The target is PAAR motif protein, from Bacteria, and the binder is a small designed protein, a minibinder.

Target sequence: MTGPIVHVGAAITCTHGGPVTVVPGSPRVLVSGMPVATMVDQFIVAGCVFQLVPPTPHPCVLIQWLTPATRVFANGAPVITQTSIGLGLAPDQAPQGPPIVASTQPRVLAQ

Starting design: SGDDAEVKVRITKKDKDGEEQSLKVIVTKKLAKALKKFAKENQSDDADEFFALVLTFIAENEQ

Predicted starting complex, target first:
Amino acid sequence: MTGPIVHVGAAITCTHGGPVTVVPGSPRVLVSGMPVATMVDQFIVAGCVFQLVPPTPHPCVLIQWLTPATRVFANGAPVITQTSIGLGLAPDQAPQGPPIVASTQPRVLAQ
Amino acid sequence: SGDDAEVKVRITKKDKDGEEQSLKVIVTKKLAKALKKFAKENQSDDADEFFALVLTFIAENEQ
Repeated sequence: MTGPIVHVGAAITCTHGGPVTVVPGSPRVLVSGMPVATMVDQFIVAGCVFQLVPPTPHPCVLIQWLTPATRVFANGAPVITQTSIGLGLAPDQAPQGPPIVASTQPRVLAQ
Repeated sequence: SGDDAEVKVRITKKDKDGEEQSLKVIVTKKLAKALKKFAKENQSDDADEFFALVLTFIAENEQ
């Protein structure tokens, strides 16, 4: 599935609305003036407030990507697109729901 | 067919800091020929602009 390439400044949340920050690695291939995000970049969730029952904090803290782009690689790492599938992970590495790419840029697509 | 077969195209450029940046794409042989011609005709001293042009060309010509 073709989708817009995600860059460092994209608006991404975990399934619970926690904001995601992309920490870019070494690659500096840009789209819209910002580094493309790849599967090897660190996607950190801060501010997820999800709780289990009884109330026990179980926030998303990291995104693990499962299906990056298959046809576009920046400095050897596959790029992430708006159609990529991933999971939020809690501190115990338990999978939570998928991240949401709310916005990125509309021009540059990848499969 | 031969033109529908997929090939890997690797495109490299040094950025303004002197670091080599590379883009690898998997495209049809037909698009690879067009891409190589496009890249030759649209060289830029700005690697960021160059890669953006390449990616835009690929996206526009895959659809």

Every structure and every binding outcome here is computed, not measured, and any of them could be wrong.

## Round 1: Ser22 and Lys24

What happens with valine in place of Ser22 and arginine in place of Lys24, both on the binder's second strand? The pair scores below the starting design, which stays the working design. In that design, Ser22 exchanges backbone hydrogen bonds with the target's Asn75, while Lys24 pairs through its backbone with the target's Phe73 and lays its side chain against it. The model finds no reliable placement for the variant, so its new contacts can't be read. Nor can the loss be assigned to either edit.

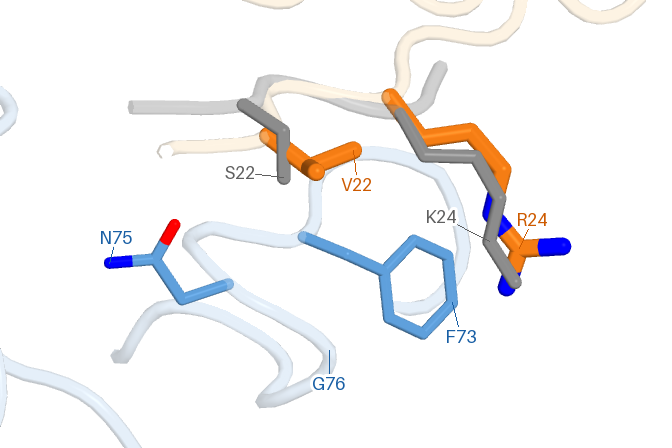
Valine in place of Ser22 and arginine in place of Lys24, near the target's Phe73, Asn75 and Gly76, with the old side chains gray, the new ones orange and the target's residues blue. Each close-up shows one of several predicted models, with close polar atoms joined by dashes; the text counts only contacts that most of the models share.

## Round 2: Glu6

Can a charge be reversed, with arginine in place of Glu6 on the first strand? By the score, the two versions are about level, and the working design keeps Glu6. This is a surprise, because Glu6 forms a salt bridge with the target's Arg71, and the new arginine puts a second positive charge beside it. The new side chain does rest against Arg71, which may offset some of the repulsion, but the contacts don't fully explain the tie.

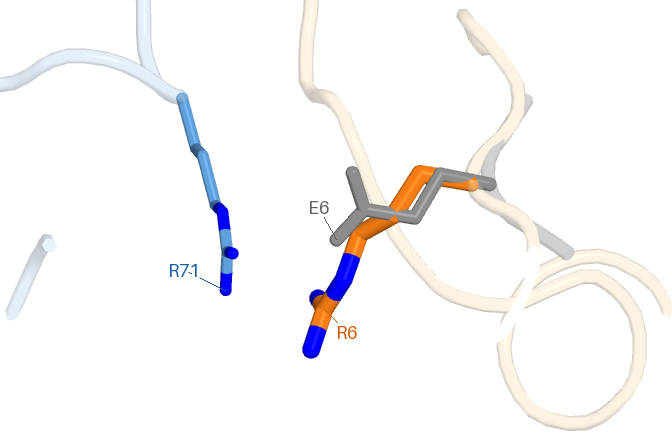
Arginine in place of Glu6, facing the target's Arg71.

## Round 3: Asp17 and Gln21

What about tyrosine in place of Asp17, in the loop between the first two strands, together with threonine in place of Gln21 on the second strand? This version is a poorer predicted binder, so neither edit is carried forward. Asp17 makes a salt bridge with the target's Arg28. Gln21 lies against the same arginine, hydrogen-bonds to its backbone and also reaches the target's Asn75. Tyrosine has no negative charge and threonine is shorter than glutamine, so either edit could cost something. The variant's placement is too uncertain to show which does.

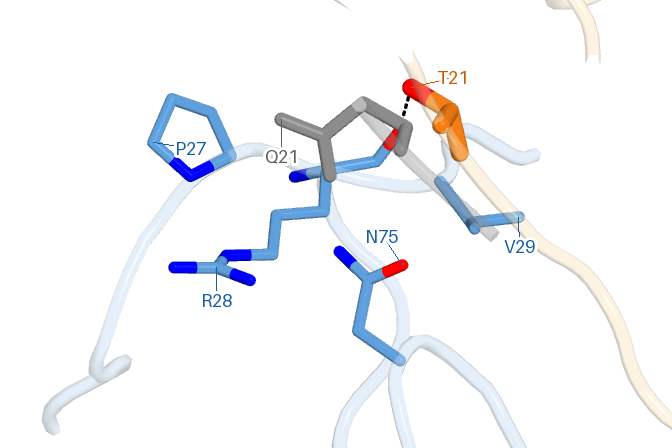
Threonine in place of Gln21, near the target's Pro27, Arg28, Val29 and Asn75.

## Round 4: Asp48

Does the second helix gain from a greasy side chain, with methionine in place of Asp48? The edit is predicted to destabilize the complex, and Asp48 stays. Before the edit, Asp48 sits against the target's Leu30, so a nonpolar replacement looks reasonable on paper. The model can't place the variant dependably, and the contacts leave the result unexplained. One possibility is that this spot prefers a small polar side chain to a long nonpolar one.

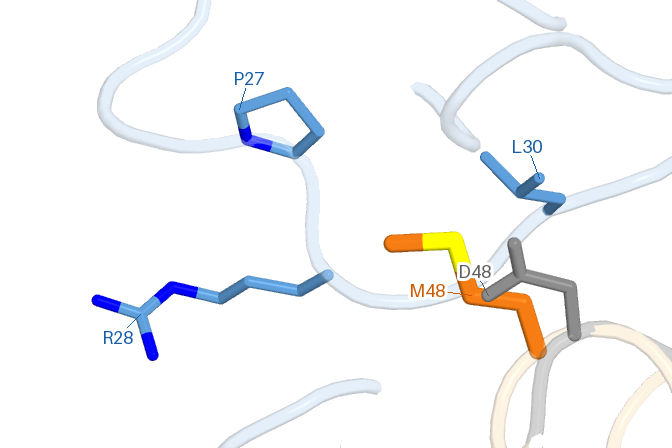
Methionine in place of Asp48, near the target's Pro27, Arg28 and Leu30.

## Round 5: Ala52

One turn further along the same helix, what does glutamate do in place of Ala52? It scores far above the working design and becomes part of it. Alanine is small and only grazes the target's Leu30. Glutamate is long enough to lie along the target's Val31 and hydrogen-bond to the backbone of Ser32. Elsewhere, the binder's Asp48 now forms a salt bridge with the target's Arg28. The likely reason for the gain is reach combined with polarity: the longer side chain finds a polar partner that alanine cannot use.

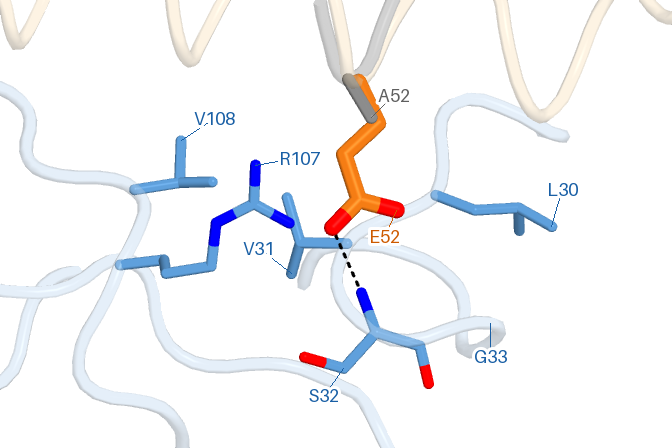
Glutamate in place of Ala52, among the target's Leu30, Val31, Ser32, Gly33, Arg107 and Val108.

## Round 6: Ala59

Near the end of the second helix, is there a use for serine in place of Ala59? Yes: the edit is superior by the score, and the working design now carries Ser59 as well as Glu52. The old alanine only rests against the target's Leu109. Serine hydrogen-bonds to the backbone of Arg107 and Leu109 and touches Val108. Some contacts elsewhere come and go, including the loss of one between the binder's Leu55 and Val108. Still, the new hydroxyl group, with target backbone in reach, is a plausible source of the gain.

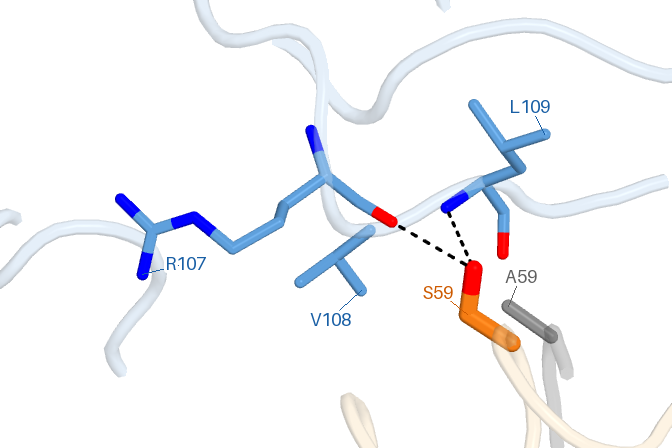
Serine in place of Ala59, near the target's Arg107, Val108 and Leu109.

## Round 7: Ser22 and Ala39

Suppose threonine goes in place of Ser22 and, on the first helix, valine in place of Ala39. Is the pair worth keeping? It is predicted to bind better, so both edits join the working design. Thr22 keeps the backbone hydrogen bonds to the target's Asn75 that Ser22 had. Residue 39 has no lasting contact with the target before or after, so any effect it has is probably indirect, through the binder's own fold. The two edits are never separated, and the contacts don't say which one helps.

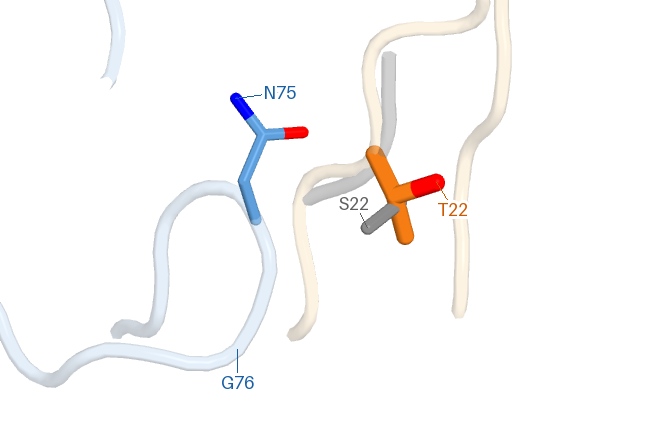
Threonine in place of Ser22, near the target's Asn75 and Gly76.

## Round 8: Lys24

Does the charge on Lys24 matter? Methionine in place of Lys24 tests this directly, and the score hardly moves, so lysine stays. Both side chains lie against the target's Phe73, and both versions keep the backbone pairing with it. Lysine and methionine each have a long, flexible, largely hydrocarbon chain, which may be all that this contact uses.

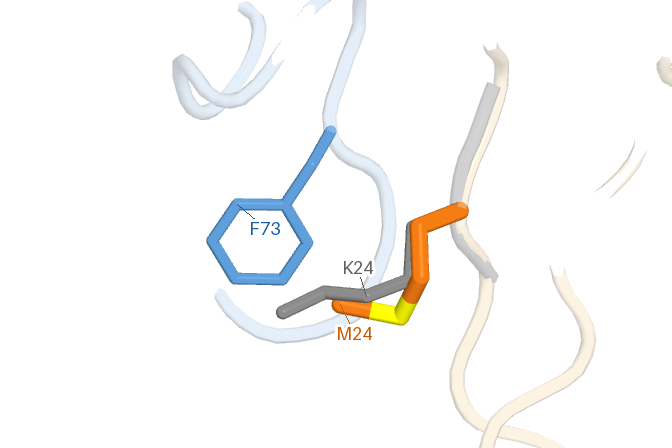
Methionine in place of Lys24, beside the target's Phe73.

## Round 9: Leu23

What if proline stands in place of Leu23, in the middle of the second strand? The result is far inferior by the score, and the edit is dropped. Leu23 itself has only slight contact with the target's Val72 and Phe73, so lost side-chain contact is a weak explanation. The whole binder moves in the model: proline now touches Val29, and the salt bridge between the binder's Glu6 and the target's Arg71 is gone, with Asp4 taking over that partner. Proline fits poorly inside a strand, and a disturbed strand is the likely cause.

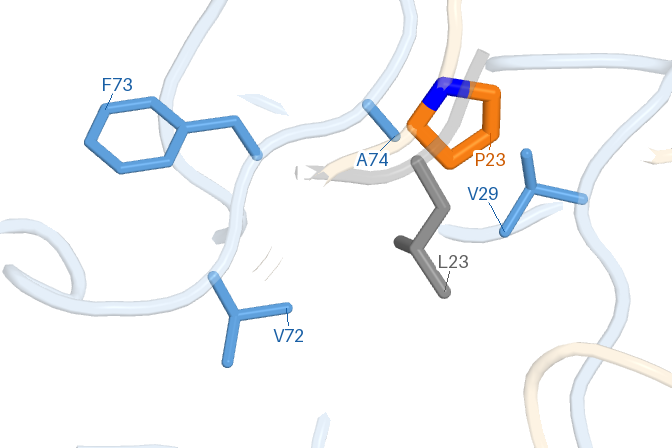
Proline in place of Leu23, near the target's Val29, Val72, Phe73 and Ala74.

## Round 10: Asp48

Methionine fared badly at position 48, so how does a small polar residue do, with serine in place of Asp48? It scores level with the working design, which keeps its aspartate. Asp48 has a salt bridge with the target's Arg28 and touches Leu30. Serine gives up the charge but hydrogen-bonds to the backbone of Arg28 and still touches both residues. One polar contact seems to stand in for the other.

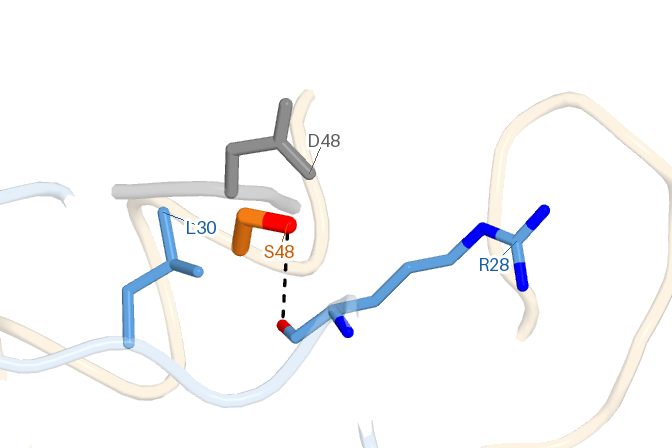
Serine in place of Asp48, near the target's Arg28 and Leu30.

## Round 11: Thr56

The target's Arg107 lies beside Thr56 on the second helix. Does glutamate in place of Thr56 profit from that? The prediction shows no real change, and threonine stays. The expected contact does form: where threonine merely rests against Arg107, glutamate makes a salt bridge with it. Yet the score doesn't reward it, perhaps because a salt bridge at a protein surface often adds little once the cost of stripping water from both charges is paid.

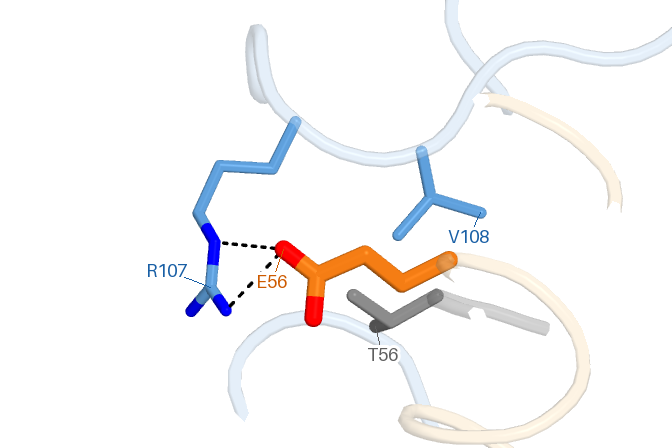
Glutamate in place of Thr56, near the target's Arg107 and Val108.

## Round 12: Gln21 and Leu23

Can the second strand take more hydrophobic bulk, with leucine in place of Gln21 and phenylalanine in place of Leu23? This double edit is a much poorer predicted binder, and the working design is unchanged. Gln21 starts out lying against the target's Arg28 and hydrogen-bonded to Asn75. Leucine can't make that hydrogen bond, and it ends with only faint contact to Arg71 and Phe73. Phe23 does little more, and the binder settles in a different position on the target. The two edits can't be told apart here.

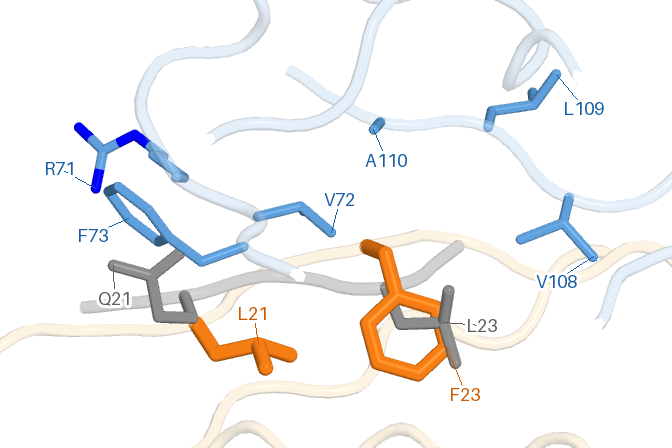
Leucine in place of Gln21 and phenylalanine in place of Leu23, with the old binder laid onto the new pose, near the target's Arg71, Val72, Phe73, Val108, Leu109 and Ala110.

## Round 13: Phe51

Is the aromatic ring on the second helix essential, or will methionine do in place of Phe51? The two are nearly equal by the score, so phenylalanine remains. Phe51 sits against the target's Val29, while methionine has only light contact with it. Meanwhile the binder's Gln21 gains a hydrogen bond to the backbone of Arg28, and Asp15 loses its contact with that arginine. These small exchanges may balance out; at least, a ring doesn't appear to be required.

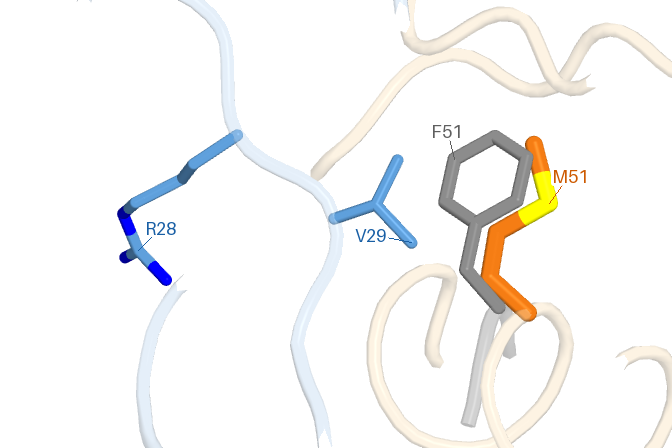
Methionine in place of Phe51, near the target's Arg28 and Val29.

## Round 14: Asp17

With position 17 now edited alone, what does glycine do in place of Asp17? It is predicted to bind worse, and aspartate stays. The salt bridge with the target's Arg28 disappears, and glycine has no side chain to put in its place. Nearby contacts rearrange too: Asp48 touches Arg28, while Asp15 lets go of it. The simplest reading is that the lost negative charge matters, although glycine may also loosen the loop.

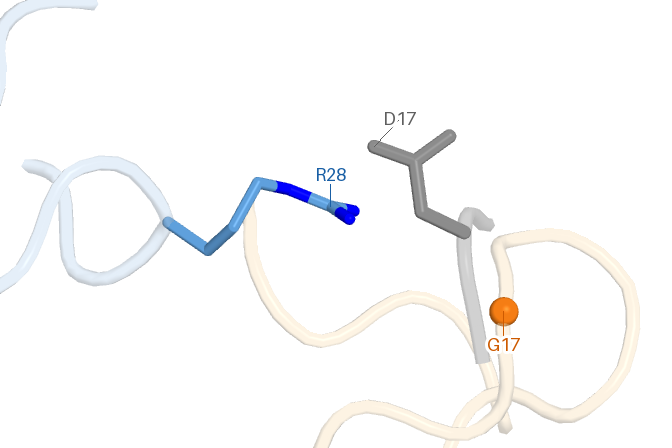
Glycine in place of Asp17, near the target's Arg28.

## Round 15: Lys24 and Ser59

What if glutamate replaces Lys24 while glycine replaces Ser59? Together they score about the same as the working design, which keeps both of its residues. Glu24 holds the backbone pairing and the side-chain contact with the target's Phe73. Gly59 loses the hydrogen bonds to the backbone of Arg107 and Leu109, though the binder's Glu52 picks up contact with Val108. Is the loss at 59 harmless, or is something hiding it? This pair alone can't say.

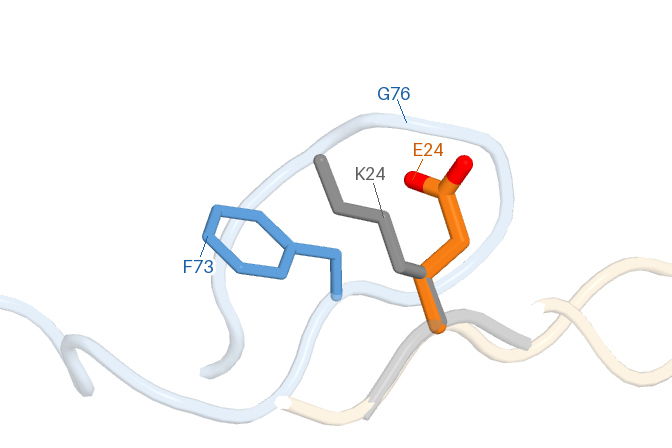
Glutamate in place of Lys24, near the target's Phe73 and Gly76.

## Round 16: Phe51 and Leu55

How does the second helix handle arginine in place of Phe51 along with isoleucine in place of Leu55? The pair falls far below the working design and is not kept. Phe51 lies against the target's Val29, and Leu55 against Ile5, both nonpolar partners. The variant has no trustworthy placement to compare. Arginine brings a charge to a greasy patch that methionine tolerated, which makes it the natural suspect, but isoleucine is never tried alone.

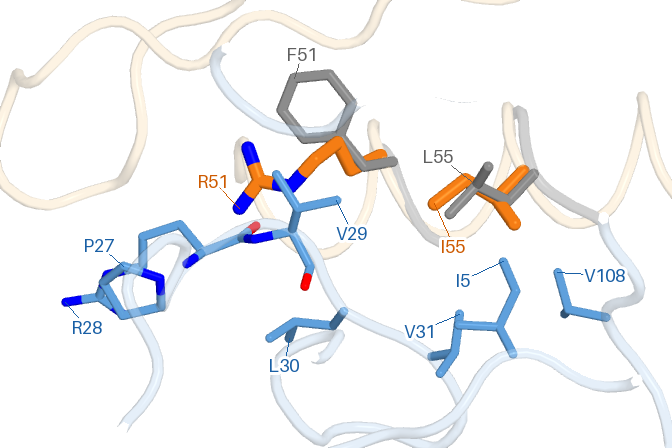
Isoleucine in place of Leu55 and arginine in place of Phe51, laid onto the earlier design's pose, near the target's Ile5, Pro27, Arg28, Val29, Leu30, Val31 and Val108.

## Round 17: Glu6 and Val25

Consider asparagine in place of Glu6 and methionine in place of Val25, on neighboring strands. Does the interface absorb them? The combination is predicted to destabilize the complex strongly, and both edits are left behind. Asn6 trades the salt bridge with the target's Arg71 for a hydrogen bond. Met25 has weaker contact with Val72 than valine had. Since reversing the charge at 6 made little difference in an earlier design, the change at 25 may weigh more, but no round isolates it.

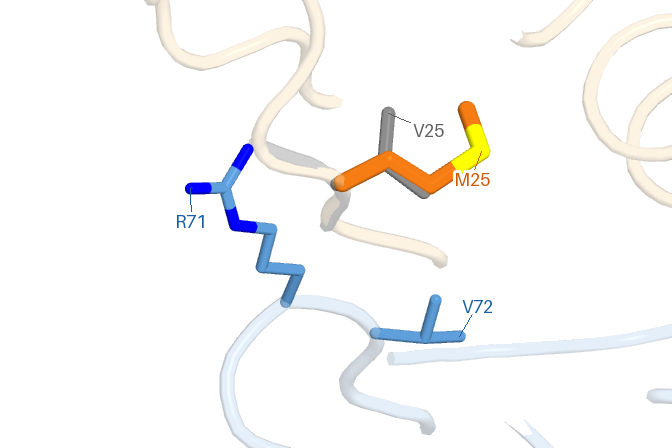
Methionine in place of Val25, near the target's Arg71 and Val72.

## Round 18: Ser59

And glycine in place of Ser59, with nothing else changed? Now the edit is inferior by the score, and serine stays. The hydrogen bonds to the backbone of the target's Arg107 and Leu109 vanish, and the new contact between the binder's Glu52 and Val108 doesn't make up for them. That fits the gain seen when serine first arrived. It also suggests that glutamate at 24 offset the loss in the earlier pair, though glutamate there is never tested alone.

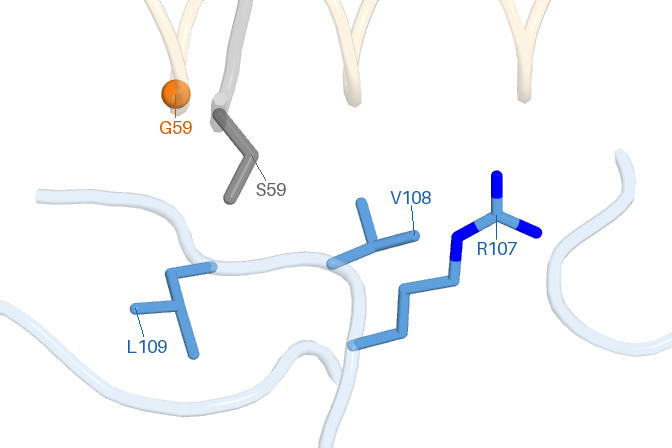
Glycine in place of Ser59, near the target's Arg107, Val108 and Leu109.

## What this target wants

The best design overall is the working design as it now stands, with Glu52, Ser59, Thr22 and Val39. It scores far above the start.

Final design: SGDDAEVKVRITKKDKDGEEQTLKVIVTKKLAKALKKFVKENQSDDADEFFELVLTFISENEQ

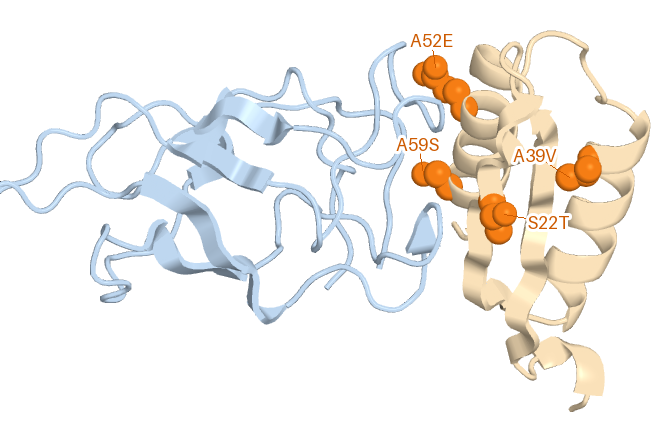
The whole final complex, with the target in pale blue, the binder in pale orange and the side chains that differ from the start as orange spheres.

On the second helix, the predictions favor side chains that reach the target's exposed backbone: a long polar one at 52, for Ser32, and a small hydroxyl at 59, for Arg107 and Leu109. Position 48 accepts aspartate or serine, but not methionine. Position 51 takes phenylalanine or methionine against Val29; arginine there is suspect, though it was tried only alongside an edit at 55.

In the loop, a negative charge at 17 suits the target's Arg28. Charge is no universal remedy, however: reversing it at 6 or adding it at 56 changes little.

The second strand needs to keep its shape and its backbone pairing with the target. Proline at 23 is the clearest thing to avoid. Threonine works at 22, position 24 tolerates methionine, and glutamine at 21 and valine at 25 look worth keeping, though their replacements were tested only in pairs.